The starting design was an 84-residue helical minibinder against a DUF1801 domain-containing protein from Microbacteriaceae. All structures and outcomes here were computed, and none was tested by experiment.

Target sequence: MNSTKPSTPDQFFAGLPSGAKVALERLRAVIRTAVPEAEEVLGYGIPTYRLAGKPLVSLGAASKHLSLYVMDTAFADTHAERLAGFDASGGAIRFTPAAPLPADLVQWVVEERVRAVTAA

Starting design: SLEDARAYFGGDLADDEFEERFMLFLFRFRDEIRDRLRATRSPRRRRRYRRALRRSAEIARRAEEYTRAERRRILAELLEVLQQ

The binder's second helix lay across the target's strands and neighbouring loops. At one end, binder E20 formed a salt bridge with target R50. In the middle, binder L24, F27 and R28 covered a patch that included target Y44, Y69 and M71. Farther along, binder D31, R34 and D35 made polar contacts around target H65, S67, D87 and R94. The first helix also leaned on target Y44.

## Variant 1: F25->V

Binder F25, in the second helix, rested against target Y44. The F25->V variant was predicted to leave the binder less able to bind. Valine still reached Y44, but probably covered less of its ring than phenylalanine had. The starting design remained the running best.

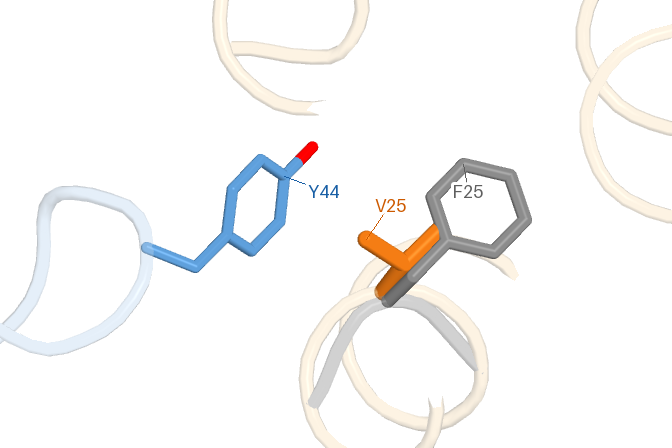
F25->V beside target Y44, with the old side chain gray, the new one orange and the target's residues blue. Dashes in these pictures mark polar contacts in a single prediction; the text counts only contacts that most of the models share.

## Variant 2: E20->R/L24->A/F25->R

Binder E20 paired with target R50, L24 lay against target Y44 and M71, and F25 also touched Y44. Predicted affinity fell sharply, and the variant was dropped. The binder could not be placed reliably on the target. Facing R50 with a like charge while removing two hydrophobic side chains could explain this, though no change was tested alone.

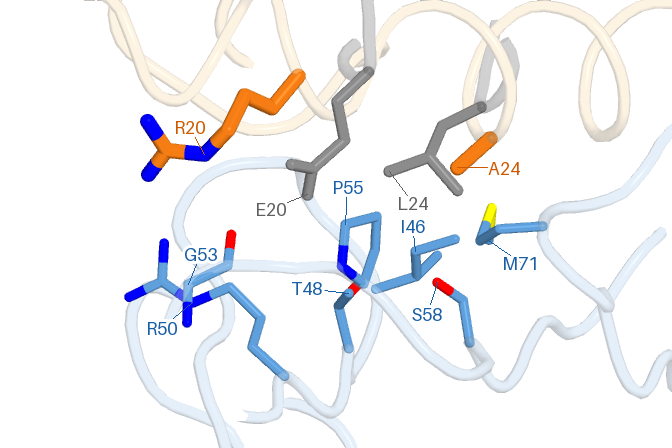
L24->A and E20->R near target I46, T48, R50, P55 and M71.

## Variant 3: G10->A/L24->V/R28->I

Binder G10 sat in a loop with no lasting target contact, and L24 touched target Y44 and M71. Binder R28 lay along target Y44, I46 and Y69 and hydrogen-bonded to the Y44 backbone. This variant was expected to bind more weakly than the running best and was set aside. A10 made no steady contact, V24 added target I46, and I28 kept only its packing with Y44 and Y69. Binder D31 and D35 also lost hydrogen bonds, so the cost could have arisen in several places.

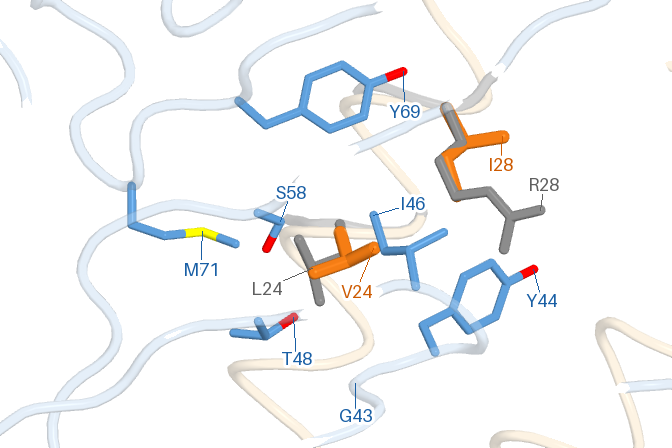
L24->V and R28->I among target Y44, I46, Y69 and M71.

## Variant 4: R34->Y

Binder R34 formed a salt bridge with target D87 but also lay against the like-charged target R94. With R34->Y, the modelled complex was about as stable as before, so arginine stayed. Tyrosine hydrogen-bonded to D87 and rested on target H65 and R94. Losing an attraction and a repulsion together may have been an even trade.

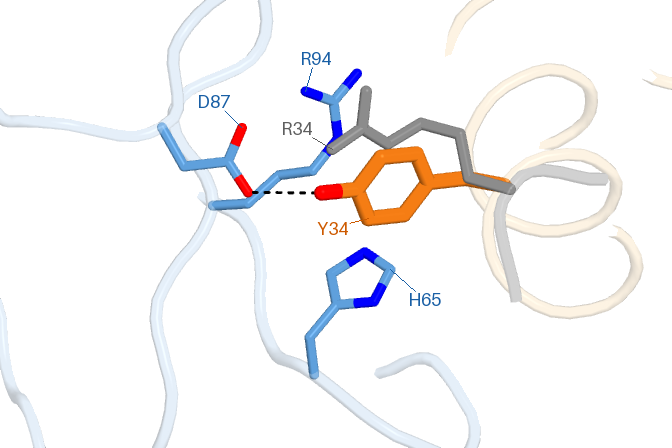
R34->Y with target H65, D87 and R94.

## Variant 5: A5->R/R21->N

Binder A5, in the first helix, and R21, in the second, both touched target Y44. The pair of changes was predicted to leave the binder better able to bind, and this became the running best. R5 made no steady target contact and N21 only grazed Y44, so the new contacts did not explain the gain.

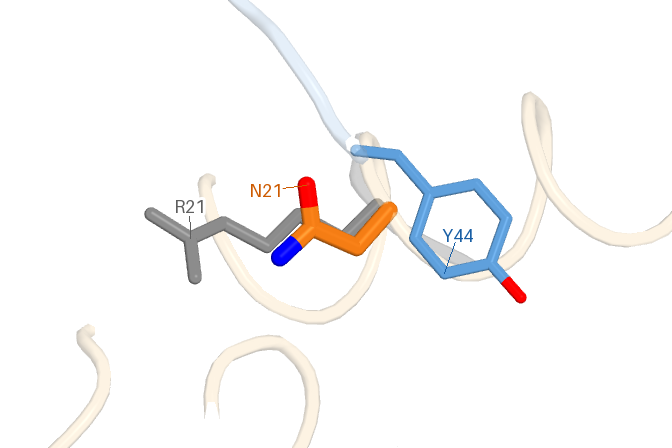
R21->N next to target Y44.

## Variant 6: L24->N/D35->M

Binder L24 now sat against target G43, Y44 and M71, while D35 hydrogen-bonded to the target's S63 to H65 stretch. Computed affinity weakened, and neither change was kept. N24 found hydrogen bonds to target T48, S58 and the G43 backbone, but left Y44 and M71. M35 merely brushed the loop that aspartate had held. Burying an amide means stripping away its water, so the new bonds may not have repaid the lost hydrophobic packing and D35 bonds.

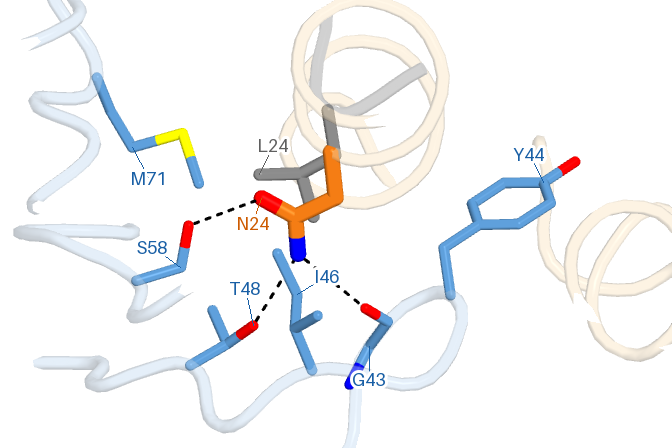
L24->N among target G43, Y44, I46, T48, S58 and M71.

## Variant 7: N21->Q/F25->L

Binder N21 grazed target Y44, and F25 rested on it. This variant was expected to bind far more weakly than the running best and was discarded. Q21 settled against Y44, but L25 lost steady contact with the target, and binder F9 left Y44 too. Together with F25->V, this suggested that an aliphatic side chain replaced the ring at 25 poorly, although Q21 may have shared the blame.

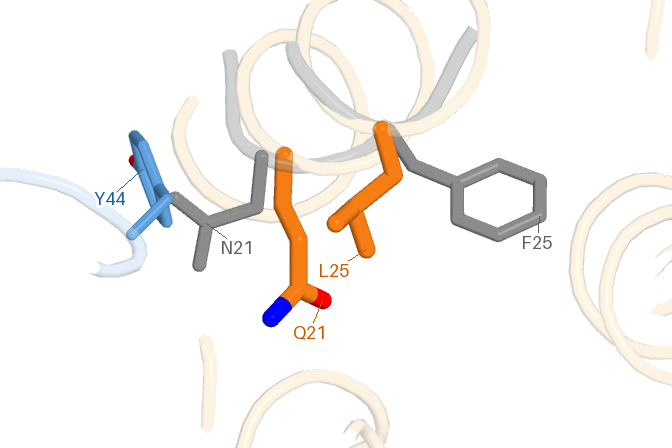
N21->Q and F25->L around target Y44.

## Variant 8: L24->W/F27->M/D31->L

Binder L24 touched target G43, Y44 and M71, and F27 spanned target Y69, V70, M71, T73 and G91. Binder D31 hydrogen-bonded to target H65, S67 and Y69 and paired with target R94. With these changes, the complex was predicted to be much less stable, and they were dropped. No dependable binding arrangement emerged. Tryptophan may have been too bulky, methionine lacked a broad flat face, and leucine could make none of aspartate's polar bonds.

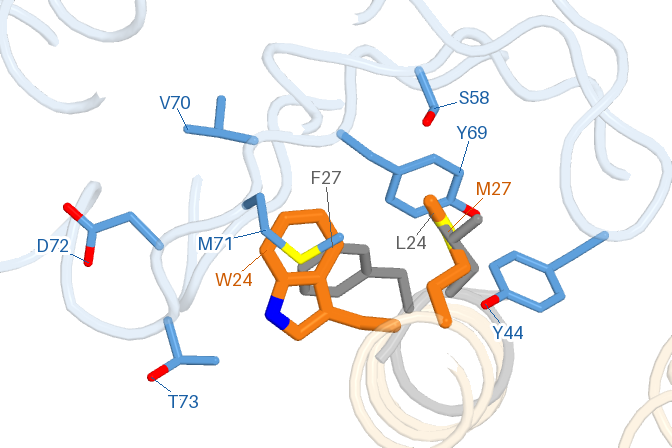
L24->W and F27->M near target Y44, S58, Y69, M71 and T73.

## Variant 9: A7->S/E20->L/R28->V

Binder A7, in the first helix, had no steady target contact. E20 paired with target R50 and touched P55, while R28 lay along target Y44, I46 and Y69 and bonded to the Y44 backbone. The variant was predicted to bind better, and all three changes entered the running best. S7 hydrogen-bonded to target K5, L20 lay on target T48 and P55, and V28 stayed against Y44 and Y69. Binder R5 and Y8 gained packing as well. Hydrophobic contact plausibly suited this surface better than the charged side chains had, but the changes could not be credited separately.

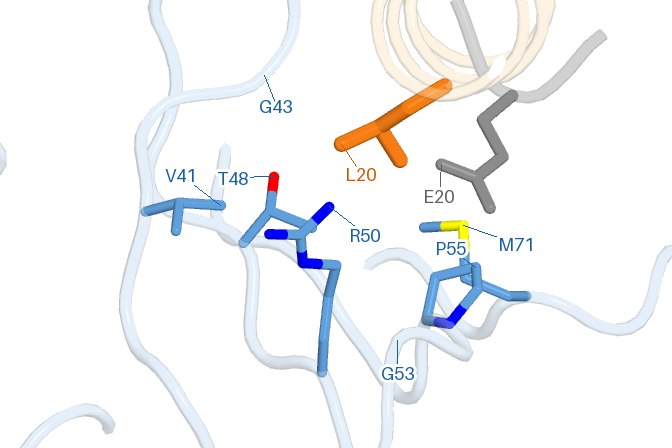
E20->L near target G43, T48, R50 and P55.

## Variant 10: L20->I/F27->I

Binder L20 touched target T48 and P55, and F27 covered target Y69, V70, M71, T73 and G91. Predicted affinity was essentially unchanged, and the running best stood. I20 kept only P55, and I27 kept all but V70. New contacts farther along the helix, including a salt bridge from binder D35 to target R94, may have offset those losses.

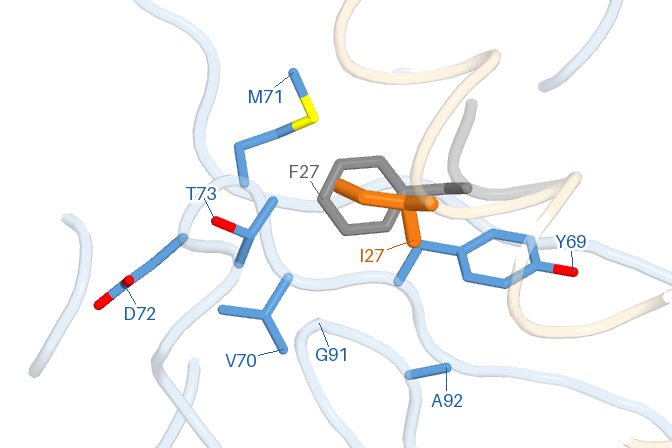
F27->I against target Y69, V70, M71, T73 and G91.

## Variant 11: L20->F/V28->R/D31->N

Binder L20 lay on target T48 and P55, and V28 on target Y44 and Y69. Binder D31 bonded to target S67 and Y69 and paired with target R94. This variant was expected to bind much more weakly than the running best and was not kept. F20 reached additional residues, target G43 and M71, while R28 did not recover its earlier backbone hydrogen bond. N31 kept the bond to S67 but lost the Y69 bond and the salt bridge. Losing that charge was one plausible cause, and crowding by the larger side chains another.

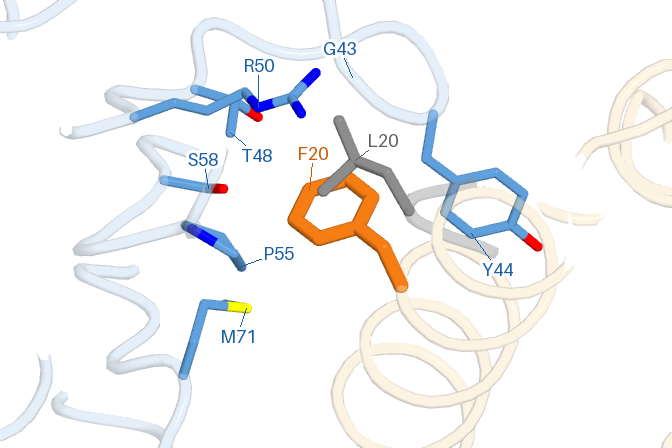
L20->F among target G43, T48, P55 and M71.

## Variant 12: S1->M

Binder S1, at the start of the chain, had no lasting contact with the target. With S1->M, the modelled complex was about as stable as before, and serine was retained. Methionine did not engage the target either, which probably explained the indifference.

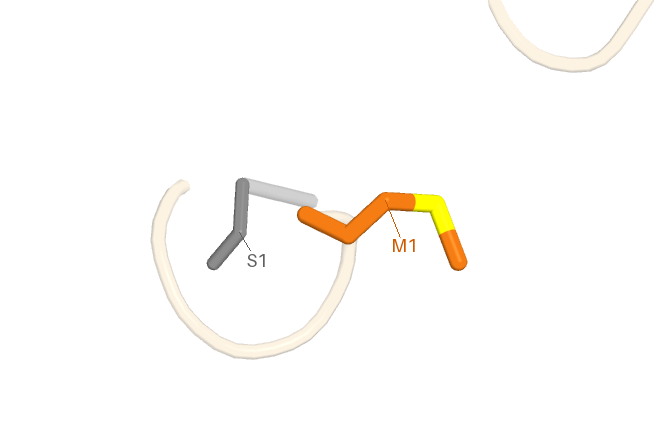
S1->M, with no target residue close enough to be drawn.

## Variant 13: L24->I

Binder L24 sat among target G43, Y44, T48 and M71. This change was predicted to leave the binder better able to bind, and it joined the running best. Isoleucine kept those neighbours and added target I46, while binder L20 gained target R50 and binder F27 gained target D72. Leucine and isoleucine are the same size, so the benefit probably came from shape: branching nearer the backbone seemed to fit this hollow better.

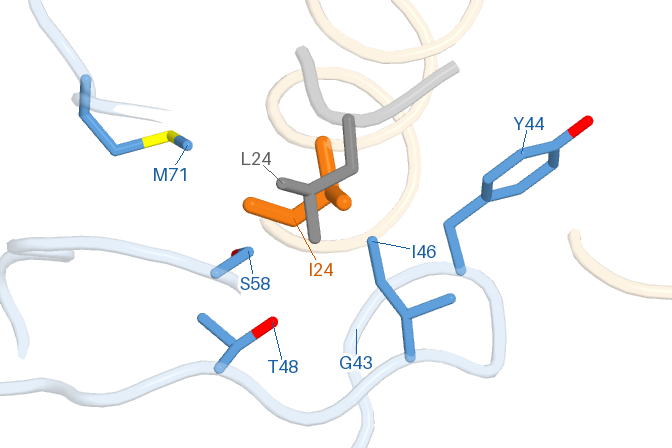
L24->I among target G43, Y44, I46, T48 and M71.

## Variant 14: R38->K

Binder R38, far along the second helix, formed a salt bridge with target D87. Computed affinity stayed about level, and arginine was kept. Lysine made no steady target contact, suggesting that this bridge at the edge of the interface contributed little.

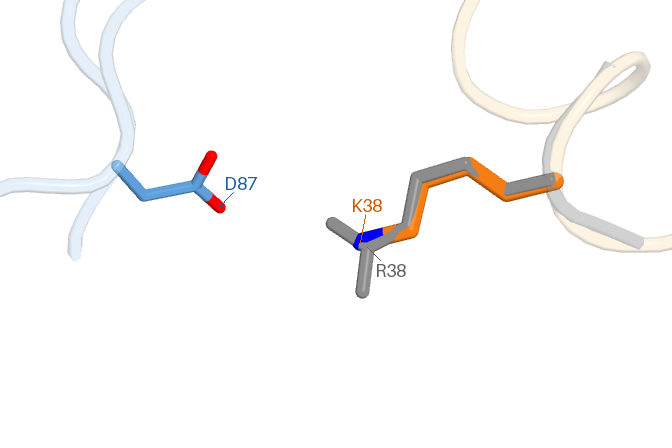
R38->K near target D87.

## Variant 15: E3->D/L20->I/I24->V

Binder E3 had no steady target contact, L20 touched target G43, R50 and P55, and I24 lay among target G43, Y44, I46, T48 and M71. The variant was expected to bind about as tightly as the running best, which it did not replace. D3 stayed clear of the target, I20 lay on G43 and T48, and V24 lost only M71. Both interface positions apparently tolerated these similar branched hydrophobic residues.

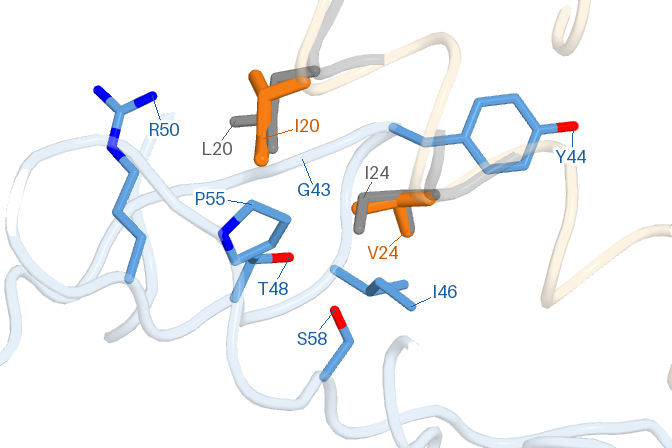
I24->V and L20->I near target G43, Y44, I46, T48 and P55.

## Variant 16: L20->E

Binder L20 rested on target G43, R50 and P55. With the original glutamate restored, the complex was predicted to be less stable, so leucine stayed. E20 remade its salt bridge with R50 and touched P55, but lost G43, and binder F27, D35 and R38 each lost contact with a target neighbour. This single change suggested that hydrophobic packing here was worth more than the charge pair, perhaps because water competes well for exposed charges.

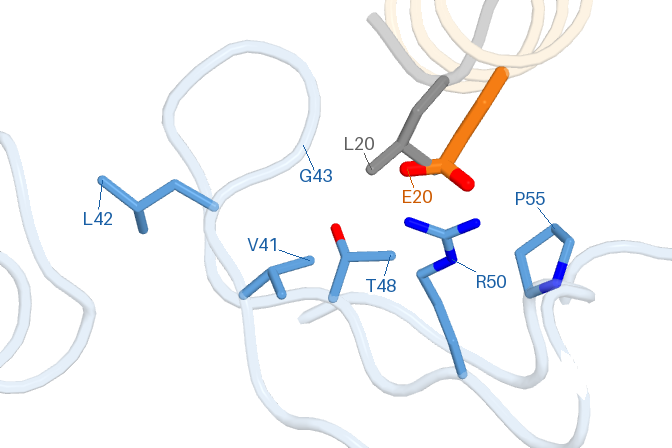
L20->E near target G43, T48, R50 and P55.

## Variant 17: R5->A/R34->Y/L75->T

Binder R5 touched target Y44, R34 paired with target D87 beside R94, and L75, in the fourth helix, made no steady target contact. The variant was predicted to be about equally able to bind and was not adopted. A5 still touched Y44, and T75 stayed off the target. Y34 rested on target S89, G90 and R94 and bonded to the G90 backbone. The result hinted that arginine was not essential at either 5 or 34.

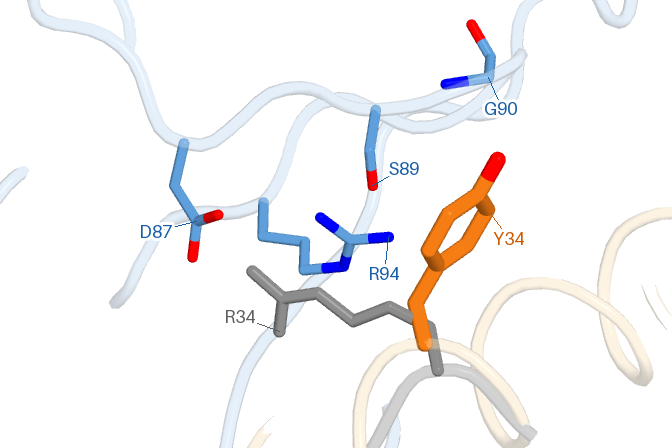
R34->Y with target D87, S89, G90 and R94.

## Variant 18: D4->M/F9->W/A57->V

Binder D4 no longer had a steady target contact, F9 lay against target Y44, and A57, in the third helix, grazed target T73. Predicted affinity dropped steeply, and the changes were discarded. W9 still touched Y44, M4 and V57 had no lasting target contact, and binder F27 lost target D72. These small shifts did not account for so large a fall, though bulkier side chains may have disturbed the binder's own packing.

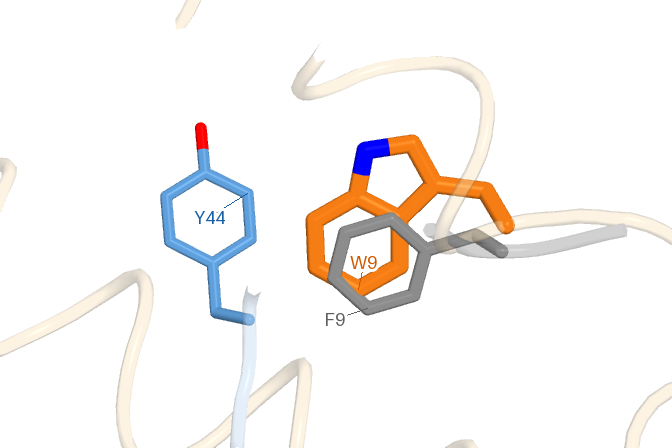
F9->W beside target Y44.

## Variant 19: I24->L/F27->W/R30->N

Binder I24 lay among target G43, Y44, I46, T48 and M71. F27 covered the target's Y69 to T73 stretch and G91, and R30 brushed T73. This variant was expected to bind far more weakly than the running best and was not carried forward. L24 lost T48, W27 kept only Y69 and T73, and N30 just reached target R94. Leucine had already fared less well than isoleucine at 24, and the larger ring at 27 probably fitted poorly too.

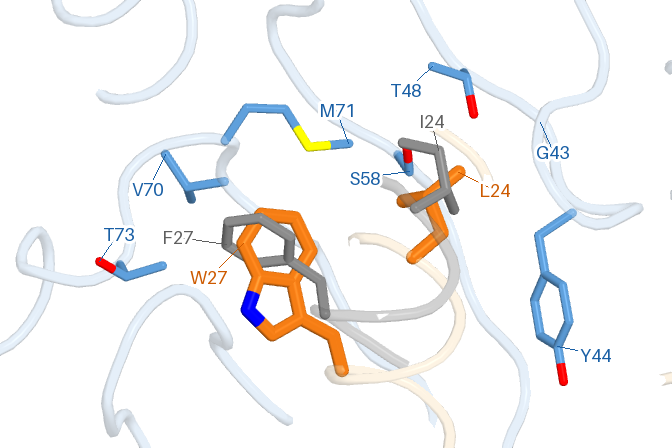
I24->L and F27->W near target G43, Y44, T48, V70, M71 and T73.

## The final design

The best design overall was variant 13, which carried A5->R/A7->S/E20->L/R21->N/L24->I/R28->V. It was predicted to bind far better than the starting design, with a confidently modelled interface.

Final design: SLEDRRSYFGGDLADDEFELNFMIFLFVFRDEIRDRLRATRSPRRRRRYRRALRRSAEIARRAEEYTRAERRRILAELLEVLQQ

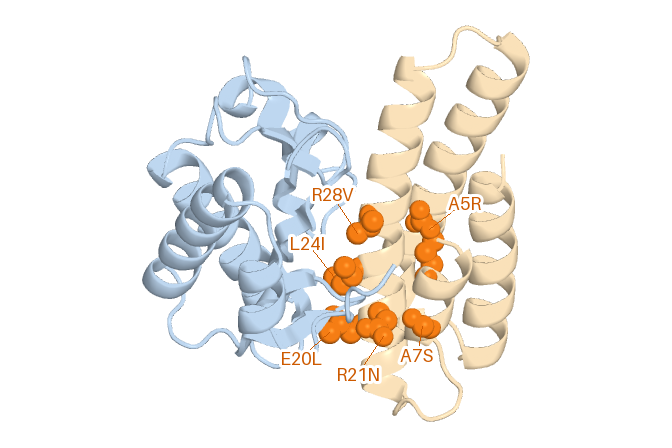
The whole final complex, with the target pale blue, the binder pale orange and the side chains that differ from the start as orange spheres.

## What this target wants from a binder

The predictions favored a helix with a closely fitted hydrophobic face. The clearest evidence came from single changes: leucine over glutamate at binder position 20 near target P55, isoleucine over leucine at 24 between target Y44, I46 and M71, and phenylalanine over valine at 25 against target Y44. Phenylalanine at 27 and valine at 28 completed this face around target Y69, while binder R5, Y8, F9 and N21 helped surround Y44. In combined changes, isoleucine was tolerated at 20 and 27, and valine at 24 in one of two variants.

Beyond that patch, the predictions favored keeping binder D31 against target S67, Y69 and R94, and D35 by target H65, although neither was tested alone. Binder positions 34 and 38 were more forgiving, despite their salt bridges to target D87.

The predictions argued against charge at 20 and against giving up the ring at 25. Less certainly, since other changes came with them, they disfavored tryptophan at 9, 24 or 27, phenylalanine at 20, alanine or asparagine at 24, and loss of the negative charge at 31.